# Interface replacements in a nanobody against a rhodanese domain-containing protein

Target, a rhodanese domain-containing protein from ray-finned fishes (Actinopteri): MAISDKDISYSDLKALLTKSNKGLLVVDVRTKEEVDRGHIPGSIHIPVDTVESALALDPAEFQAKYGVPKPPLDTPELVFHCQMGRRGGVATDKARGLGFQKAVNYAGGYQEWSEKEG

Starting binder, a 123-residue nanobody (VHH): QVQLVESGGGLVQAGGSLRLSCTASGRTSSIAGMAWFRQAPGKERDRVSAITWSLGYTWYHDSVKGRFTISRDNAKNTVYLQMNSLKPEDTAVYYCAANKGYTRLDEEYFDYWGQGTQVTVSS

A model of the two together, with the target as the first chain:
Amino acid sequence: MAISDKDISYSDLKALLTKSNKGLLVVDVRTKEEVDRGHIPGSIHIPVDTVESALALDPAEFQAKYGVPKPPLDTPELVFHCQMGRRGGVATDKARGLGFQKAVNYAGGYQEWSEKEG
Amino acid sequence: QVQLVESGGGLVQAGGSLRLSCTASGRTSSIAGMAWFRQAPGKERDRVSAITWSLGYTWYHDSVKGRFTISRDNAKNTVYLQMNSLKPEDTAVYYCAANKGYTRLDEEYFDYWGQGTQVTVSS
Repeated sequence: MAISDKDISYSDLKALLTKSNKGLLVVDVRTKEEVDRGHIPGSIHIPVDTVESALALDPAEFQAKYGVPKPPLDTPELVFHCQMGRRGGVATDKARGLGFQKAVNYAGGYQEWSEKEG
Repeated sequence: QVQLVESGGGLVQAGGSLRLSCTASGRTSSIAGMAWFRQAPGKERDRVSAITWSLGYTWYHDSVKGRFTISRDNAKNTVYLQMNSLKPEDTAVYYCAANKGYTRLDEEYFDYWGQGTQVTVSS
């Protein structure tokens, strides 16, 4: 099975988004071209190759770049995703390696999101 | 497609105030964030302030903190920049810009730009 304890489902993500919680951060790690064609509302964009450097920024620098506060290391609401799960998993592993131990991957990705929202 | 139109620029004495407006039209439901940039003659364009559409987080350049306030009126699809305690160094063309779909505040990530409005602060 490709799903792990670091993965969340569509239903899990919808529940998080429904809470309208300023603590939730959904990070789309696809290319800019992919995100320009469609994305999960409210997400921010950090290409997978830059996730480590982005999460290493000081809080002021992070907010200056992405418009939202940098998440704390202990956040339970840091979600990465890509198109179909692989790049999101890579990003999740990178974030956990930096101390974001509760970071999760939305494994269904934008492909699943667009099909179910659609 | 979104079109942005700025207004409210003009000539003002140092210490004075101006309020800039930026009204969005078209497919405005796709706007994720909006920002004000400014460019003085012979200088690079700088980001002045930004606001996220959904959650209302704001950002200010250090040179304007405490003097400028960005705000949004959802009903009018309008963003404002209230500029108080103006200084001659605030003289510039001010541009409104918007992200499509997601927030990223680097200049190259703004998809829509207004034509600009001149602000001149005399000493």

The site included the target's strand residues Ile44 and His45, helical Val35 and loop residues Lys22 and His39. It also took in the helical stretch Gln63 to Tyr66 and the loop following it, Gly67 to Pro69. The nanobody's CDR2 lay against target Lys22, Ala64 and Gly67 to Pro69, while CDR3 reached from target Lys32 and His39 across to Lys65 and Tyr66.

All structures and effects described here came from prediction, and no binding was measured. Residues are numbered sequentially along each chain, without an antibody numbering scheme. Each variant was made from, and compared with, the template, meaning the best design up to that point. All replacements were in the binder.

## Gly101Lys/Tyr102Val/Thr103Gln

Gly101Lys/Tyr102Val/Thr103Gln appeared to impair predicted binding severely. In the starting CDR3, the Gly101 backbone hydrogen-bonded to target His39, Tyr102 lay against target Val35 and His45 while bonding to Asp36, and Thr103 bonded to the target's Tyr66 backbone. The variant could not be placed reliably, so the loss could not be traced to any one replacement.

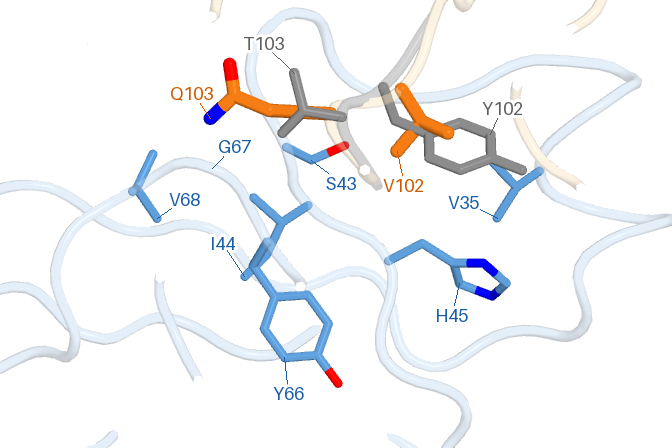
Tyr102Val and Thr103Gln near target Val35, His45 and Tyr66, with old side chains in gray, new ones in orange and target residues in blue. Only one of the repeated predictions is pictured each time, with dashes for its possible hydrogen bonds; the description keeps to bonds found in a majority of the models.

## Gly101Glu/Tyr102Trp

Note on Gly101Glu/Tyr102Trp: predicted binding went down sharply. Glutamate put a charge where glycine had met target His39, and tryptophan enlarged the ring at 102 while removing the hydroxyl suited to target Asp36. Either might have been costly, but no dependable binding geometry emerged.

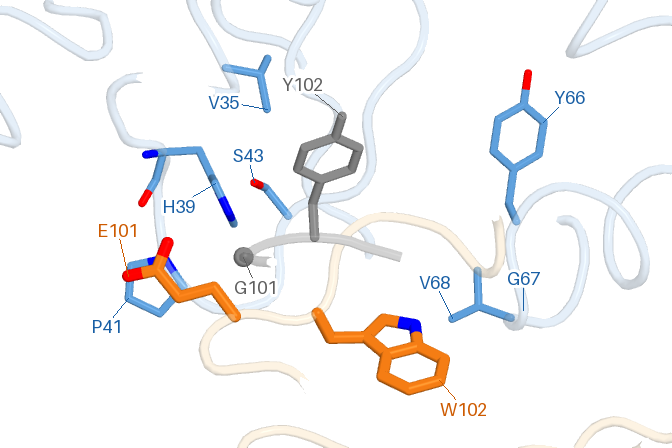
Gly101Glu and Tyr102Trp with target Val35, His39 and Tyr66.

## Tyr57Asn/Gly101Leu/Arg104Met

Status of Tyr57Asn/Gly101Leu/Arg104Met: predicted affinity fell far below the template's. Tyr57 in CDR2 had bonded to the target's Lys22 backbone and rested against Lys22, Val68 and Pro69, a surface asparagine is probably too small to cover. Methionine removed the positive charge of Arg104 beside target Lys65, and leucine added bulk near target His39. With the variant's position uncertain, these effects could not be separated.

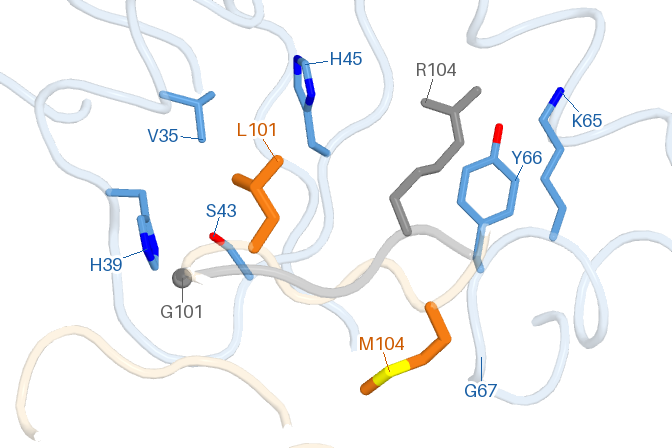
Gly101Leu and Arg104Met with target His39, Lys65 and Tyr66.

## Tyr102Gln/Tyr109Lys

Tyr102Gln/Tyr109Lys appeared to weaken modelled binding greatly. Both CDR3 rings had touched the target, Tyr102 at Val35 and His45, and Tyr109 at Lys32. A lysine facing target Lys32 could be repelled, although the complex was too uncertain to show this. The starting design remained the template.

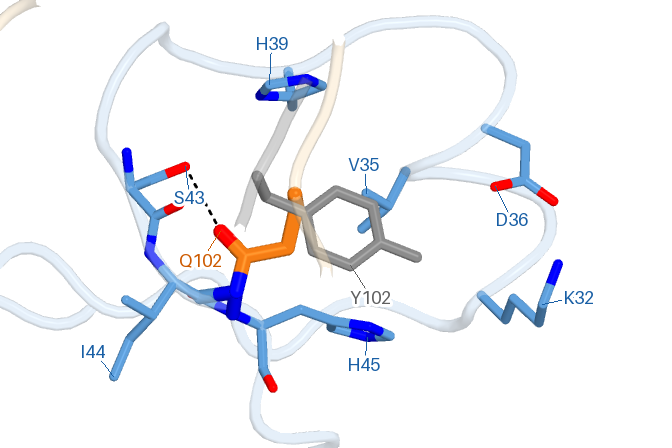
Tyr102Gln with target Val35, Asp36 and His45.

## Gly101Ile/Tyr102Leu/Thr103Gly

Note on Gly101Ile/Tyr102Leu/Thr103Gly: predicted binding went up. Ile101 exchanged glycine's backbone bond for side-chain contact with target Val35 and His39. Leu102 gave up the tyrosine's bond to target Asp36, settled against target Gly42 and Ile44, and formed a backbone-to-backbone hydrogen bond with His45. Gly103 lost threonine's bond to target Tyr66 and only grazed the surface.

Elsewhere, binder Leu105 gained contact with target Tyr66, Arg104 moved off target Lys65, and Thr52 drew away from target Gly67. The loop seemed to have reseated along the target's strand, with nonpolar side chains on nonpolar surface. All three replacements were carried into the new template.

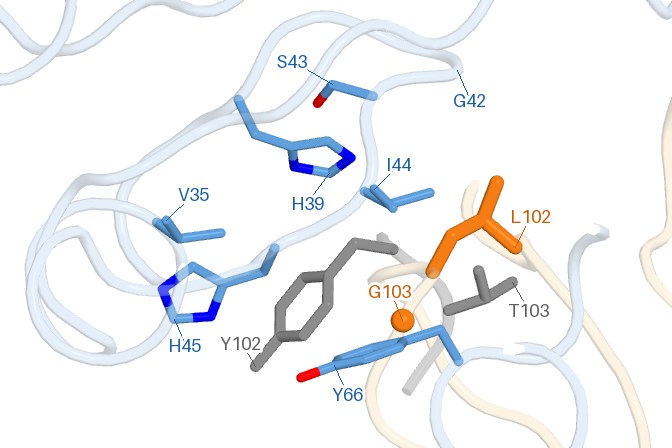
Tyr102Leu and Thr103Gly with target Gly42, Ile44, His45 and Tyr66.

## Leu102Met/Leu105Asn

Status of Leu102Met/Leu105Asn: predicted affinity was diminished relative to the template. Met102 kept the contact with target Ile44 and the backbone bond to His45, but lost Gly42. Leu105 had covered target Lys65, Tyr66 and Gly67, whereas Asn105 offered only a hydrogen bond to the target's Ala64 backbone. That exchange was a plausible cost, though not an isolated one, and new contacts from binder Ile101 to target Ser43 and Ile44 did not compensate.

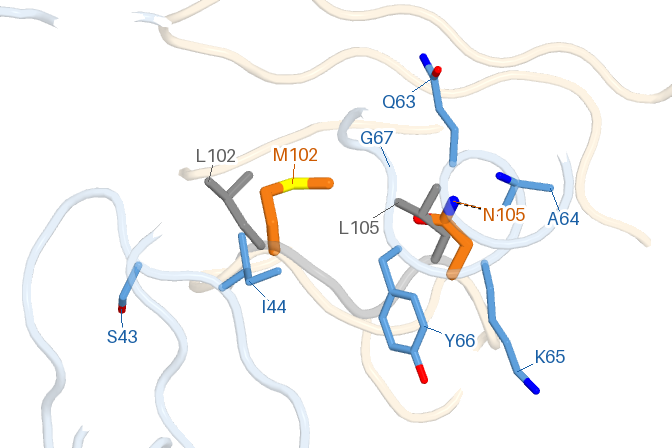
Leu102Met and Leu105Asn with target Ile44, Ala64, Lys65 and Tyr66.

## Lys100Leu

Lys100Leu appeared to improve predicted binding. Lys100 in CDR3 had only brushed target His39, while Leu100 hydrogen-bonded to it through the backbone. Binder Ile101 extended onto target Ser43 and Ile44, although Leu102 lost target Gly42 and Arg104 came close to target Lys65 again. Since the new bond involved the main chain, leucine probably helped by positioning the loop. This variant became the template.

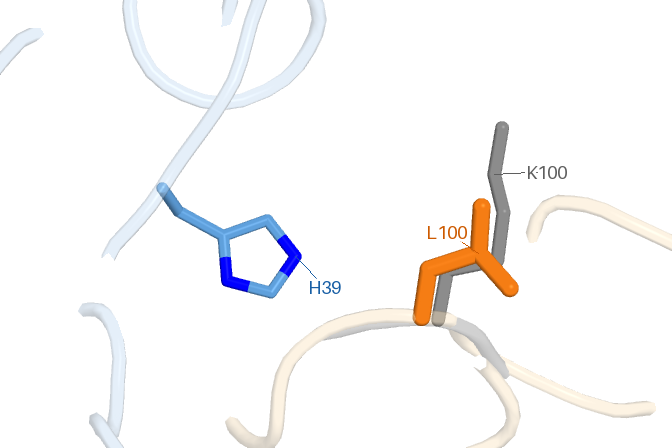
Lys100Leu beside target His39.

## Arg104Gln/Asp111Glu

Note on Arg104Gln/Asp111Glu: predicted binding went down. Gln104 kept arginine's contacts with target Lys65 and Tyr66 without its positive charge. Asp111 in CDR3 had sat near the similarly charged target Asp36, and Glu111 made no lasting contact. Relief of these repulsions was not enough. Binder Ile101 also slipped off target Ser43 and Ile44, which may have contributed.

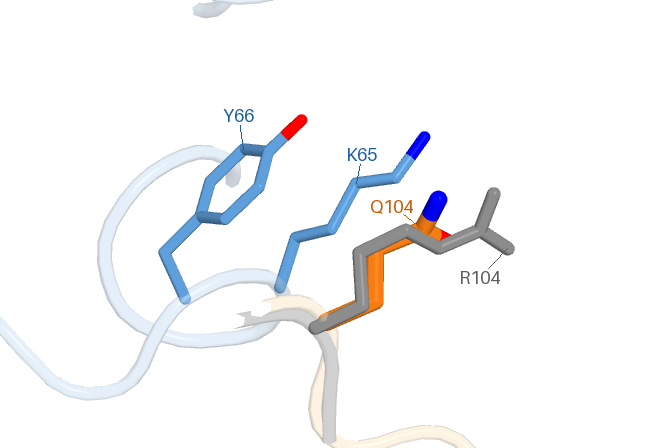
Arg104Gln beside target Lys65 and Tyr66.

## Leu55Pro/Tyr57Arg/Leu105Val

Status of Leu55Pro/Tyr57Arg/Leu105Val: predicted affinity dropped far below the template's. In CDR2, Pro55 lost leucine's contact with target Lys22, and Arg57 kept the bond to the Lys22 backbone but none of the ring's packing against Lys22, Val68 and Pro69. Val105 retained the backbone bond to target Lys65 and contact with Tyr66, but no longer reached Gly67. The nanobody shifted, and its Ile101 left target Ser43 and Ile44. Hydrogen bonds seemed insufficient once the surrounding packing had thinned.

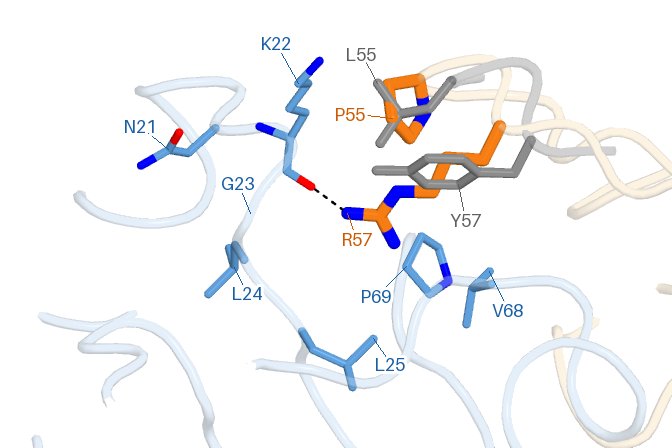
Leu55Pro and Tyr57Arg with target Lys22, Val68 and Pro69.

## Leu55Val/Trp59Gly

Leu55Val/Trp59Gly appeared to impair modelled binding heavily. Leu55 had leaned on target Lys22 and Trp59 on target Ala64, and neither smaller residue held a consistent contact. CDR2 probably needed the reach of at least one of these large nonpolar side chains.

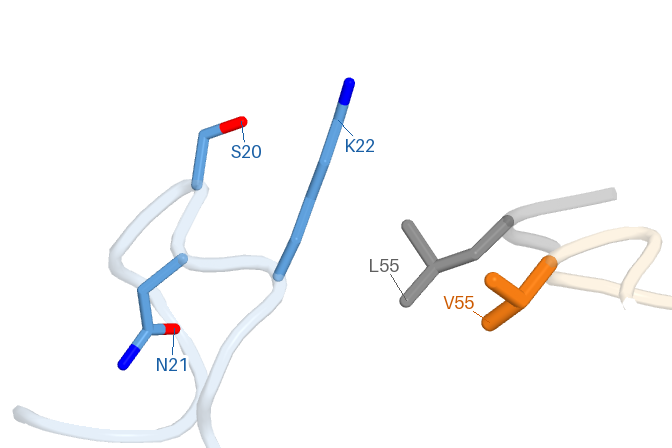
Leu55Val near target Ser20, Asn21 and Lys22.

## Thr52Tyr/Gly103Val

Note on Thr52Tyr/Gly103Val: predicted binding fell steeply. Thr52 in CDR2 had skimmed target Gly67 and Val68, and Gly103 had lain lightly against target Ile44, His45, Lys65 and Tyr66. Larger residues may have crowded these close approaches, but the variant had no trustworthy placement in which to check this.

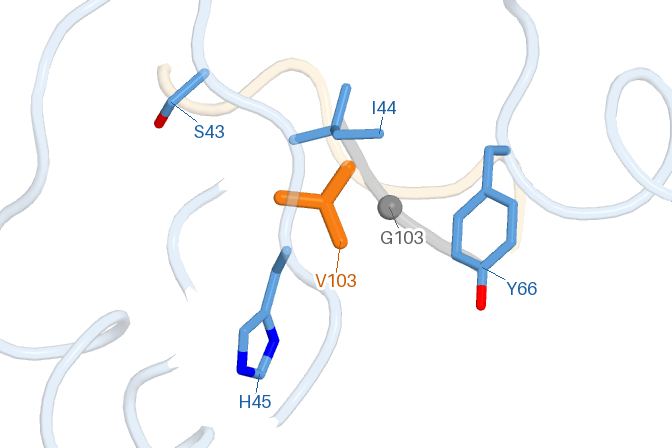
Gly103Val with target Ile44, His45 and Tyr66.

## Tyr57Leu/Gly103Arg/Arg104Lys

Status of Tyr57Leu/Gly103Arg/Arg104Lys: predicted affinity was greatly diminished. Arg103 gained a salt bridge to target Asp36 and both packed against and bonded to His45, but approached the positive Lys32, with which binder Tyr109 lost contact. Lys104 stayed against target Lys65 and Tyr66. Leu57 still touched target Lys22 but gave up the hydrogen bond, along with Val68 and Pro69. The added polar contacts did not rescue this combination.

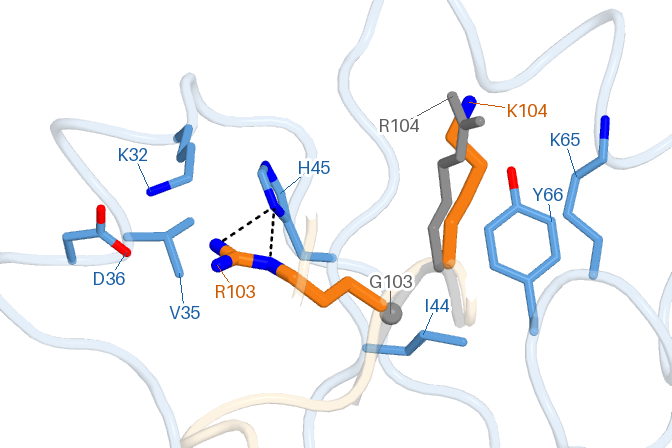
Gly103Arg and Arg104Lys with target Lys32, Asp36, His45 and Lys65.

## Leu105Met

Leu105Met appeared to reduce predicted binding substantially. Methionine lay against target Lys65, Tyr66 and Gly67, but leucine's backbone-to-backbone bond with Lys65 was gone. Binder Ile101 lost target Ser43, Ile44 and His45, and Arg104 neared the positive target Lys32. New backbone bonds, from Leu55 to target Lys22 and from Gly103 to target Tyr66, did not make up for this. Leucine's particular shape seemed to help keep the rest of CDR3 seated.

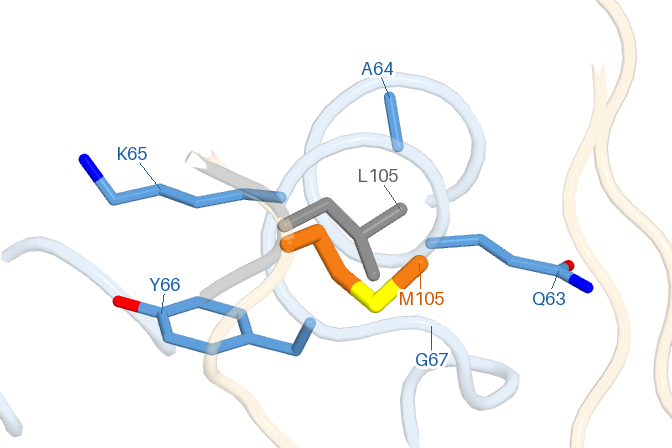
Leu105Met with target Lys65, Tyr66 and Gly67.

## Ile101Gly

Note on Ile101Gly: predicted binding went down markedly. Isoleucine had contacted target Val35, His39, Ser43, Ile44 and His45, while glycine made only a backbone bond to His39. Binder Leu102 moved onto target Val35 and His39 and lost its backbone pairing with His45. This lone reversion suggested that Ile101 both filled that patch and held its neighbor against the strand.

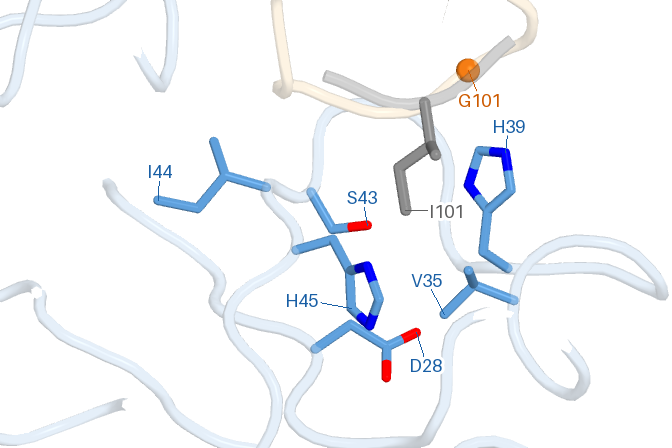
Ile101Gly with target Val35, His39, Ser43, Ile44 and His45.

## Arg104Glu/Tyr109His

Status of Arg104Glu/Tyr109His: predicted affinity improved over the template. Glu104 kept the contacts with target Lys65 and Tyr66 and removed the like-charge pairing with Lys65, though no salt bridge formed. His109 let go of target Lys32, which the tyrosine had touched. Charge relief was a plausible contributor, but neither replacement was tested alone, and removing that charge had not sufficed in Arg104Gln/Asp111Glu. Both replacements entered the template.

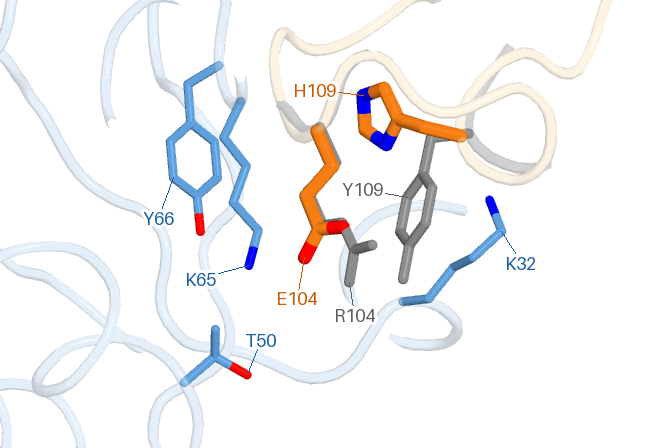
Arg104Glu and Tyr109His with target Lys32, Lys65 and Tyr66.

## Leu102Tyr

Leu102Tyr appeared to impair predicted binding strongly. Tyrosine kept leucine's contact with target Ile44 and backbone bond to His45, reached target Tyr66 and Val68, and bonded to the Tyr66 backbone. Binder Glu104 also formed a salt bridge with target Lys65. However, binder Ile101 lost target Ser43 and Ile44, and Thr58 lost its backbone bond to target Gln63. The larger ring may have displaced its neighbors, although the contacts did not fully explain so large a drop.

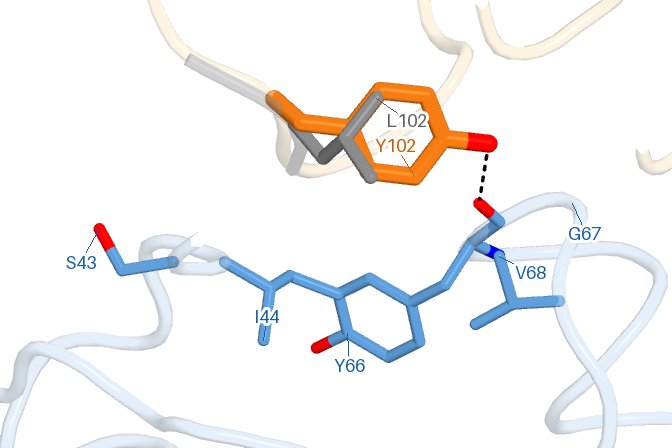
Leu102Tyr with target Ile44, Tyr66 and Val68.

## Glu104Pro

Note on Glu104Pro: predicted binding stayed about the same. Proline kept glutamate's contact with target Tyr66 and lost the one with Lys65, suggesting that a negative charge was not required here. The template kept Glu104.

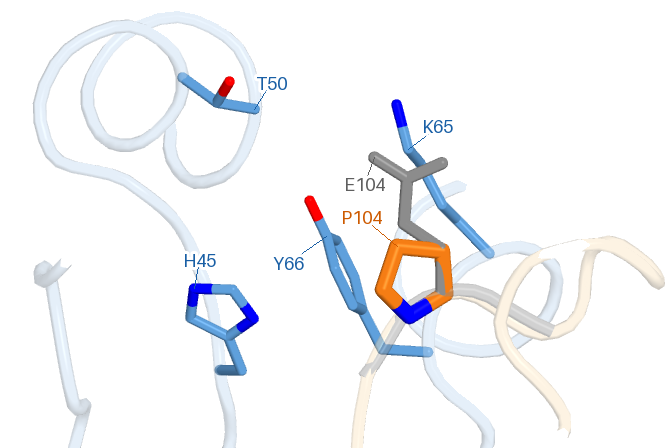
Glu104Pro beside target Lys65 and Tyr66.

## The resulting design

The best design overall carried Lys100Leu/Gly101Ile/Tyr102Leu/Thr103Gly/Arg104Glu/Tyr109His, all in CDR3. It was predicted to bind far better than the starting nanobody, and its interface was modelled with confidence.

Final binder sequence: QVQLVESGGGLVQAGGSLRLSCTASGRTSSIAGMAWFRQAPGKERDRVSAITWSLGYTWYHDSVKGRFTISRDNAKNTVYLQMNSLKPEDTAVYYCAANLILGELDEEHFDYWGQGTQVTVSS

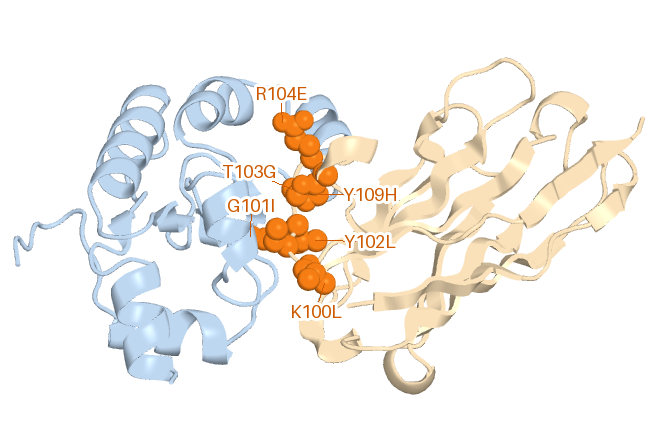
The whole final complex, with the target in pale blue, the binder in pale orange and the side chains that differ from the start as orange spheres.

## What this target wants from a binder

The predictions favored a largely nonpolar CDR3 held by backbone hydrogen bonds, from binder Leu100 to target His39, Leu102 to target His45, and Leu105 to target Lys65. Single replacements gave the clearest preferences. These were leucine over lysine at 100, isoleucine over glycine at 101 to cover target Val35, His39 and Ser43 to His45, leucine over tyrosine at 102 against target Ile44, and leucine over methionine at 105 against target Tyr66 and Gly67.

With less certainty, they favored glycine at 103 and a residue without positive charge at 104, beside target Lys65, where glutamate and proline did about equally well. They also favored keeping the large CDR2 side chains: Leu55 on target Lys22, Tyr57 across target Lys22, Val68 and Pro69, and Trp59 on target Ala64. Framework Arg47, bonded to the target's Ala64 backbone, was never varied.

The predictions argued against shrinking those CDR2 residues or enlarging 52 and 103, though these changes were tested only in combinations. They also argued against trading the fit of CDR3 for extra polar contacts, since variants that gained salt bridges or hydrogen bonds while losing packing elsewhere were repeatedly expected to bind less well.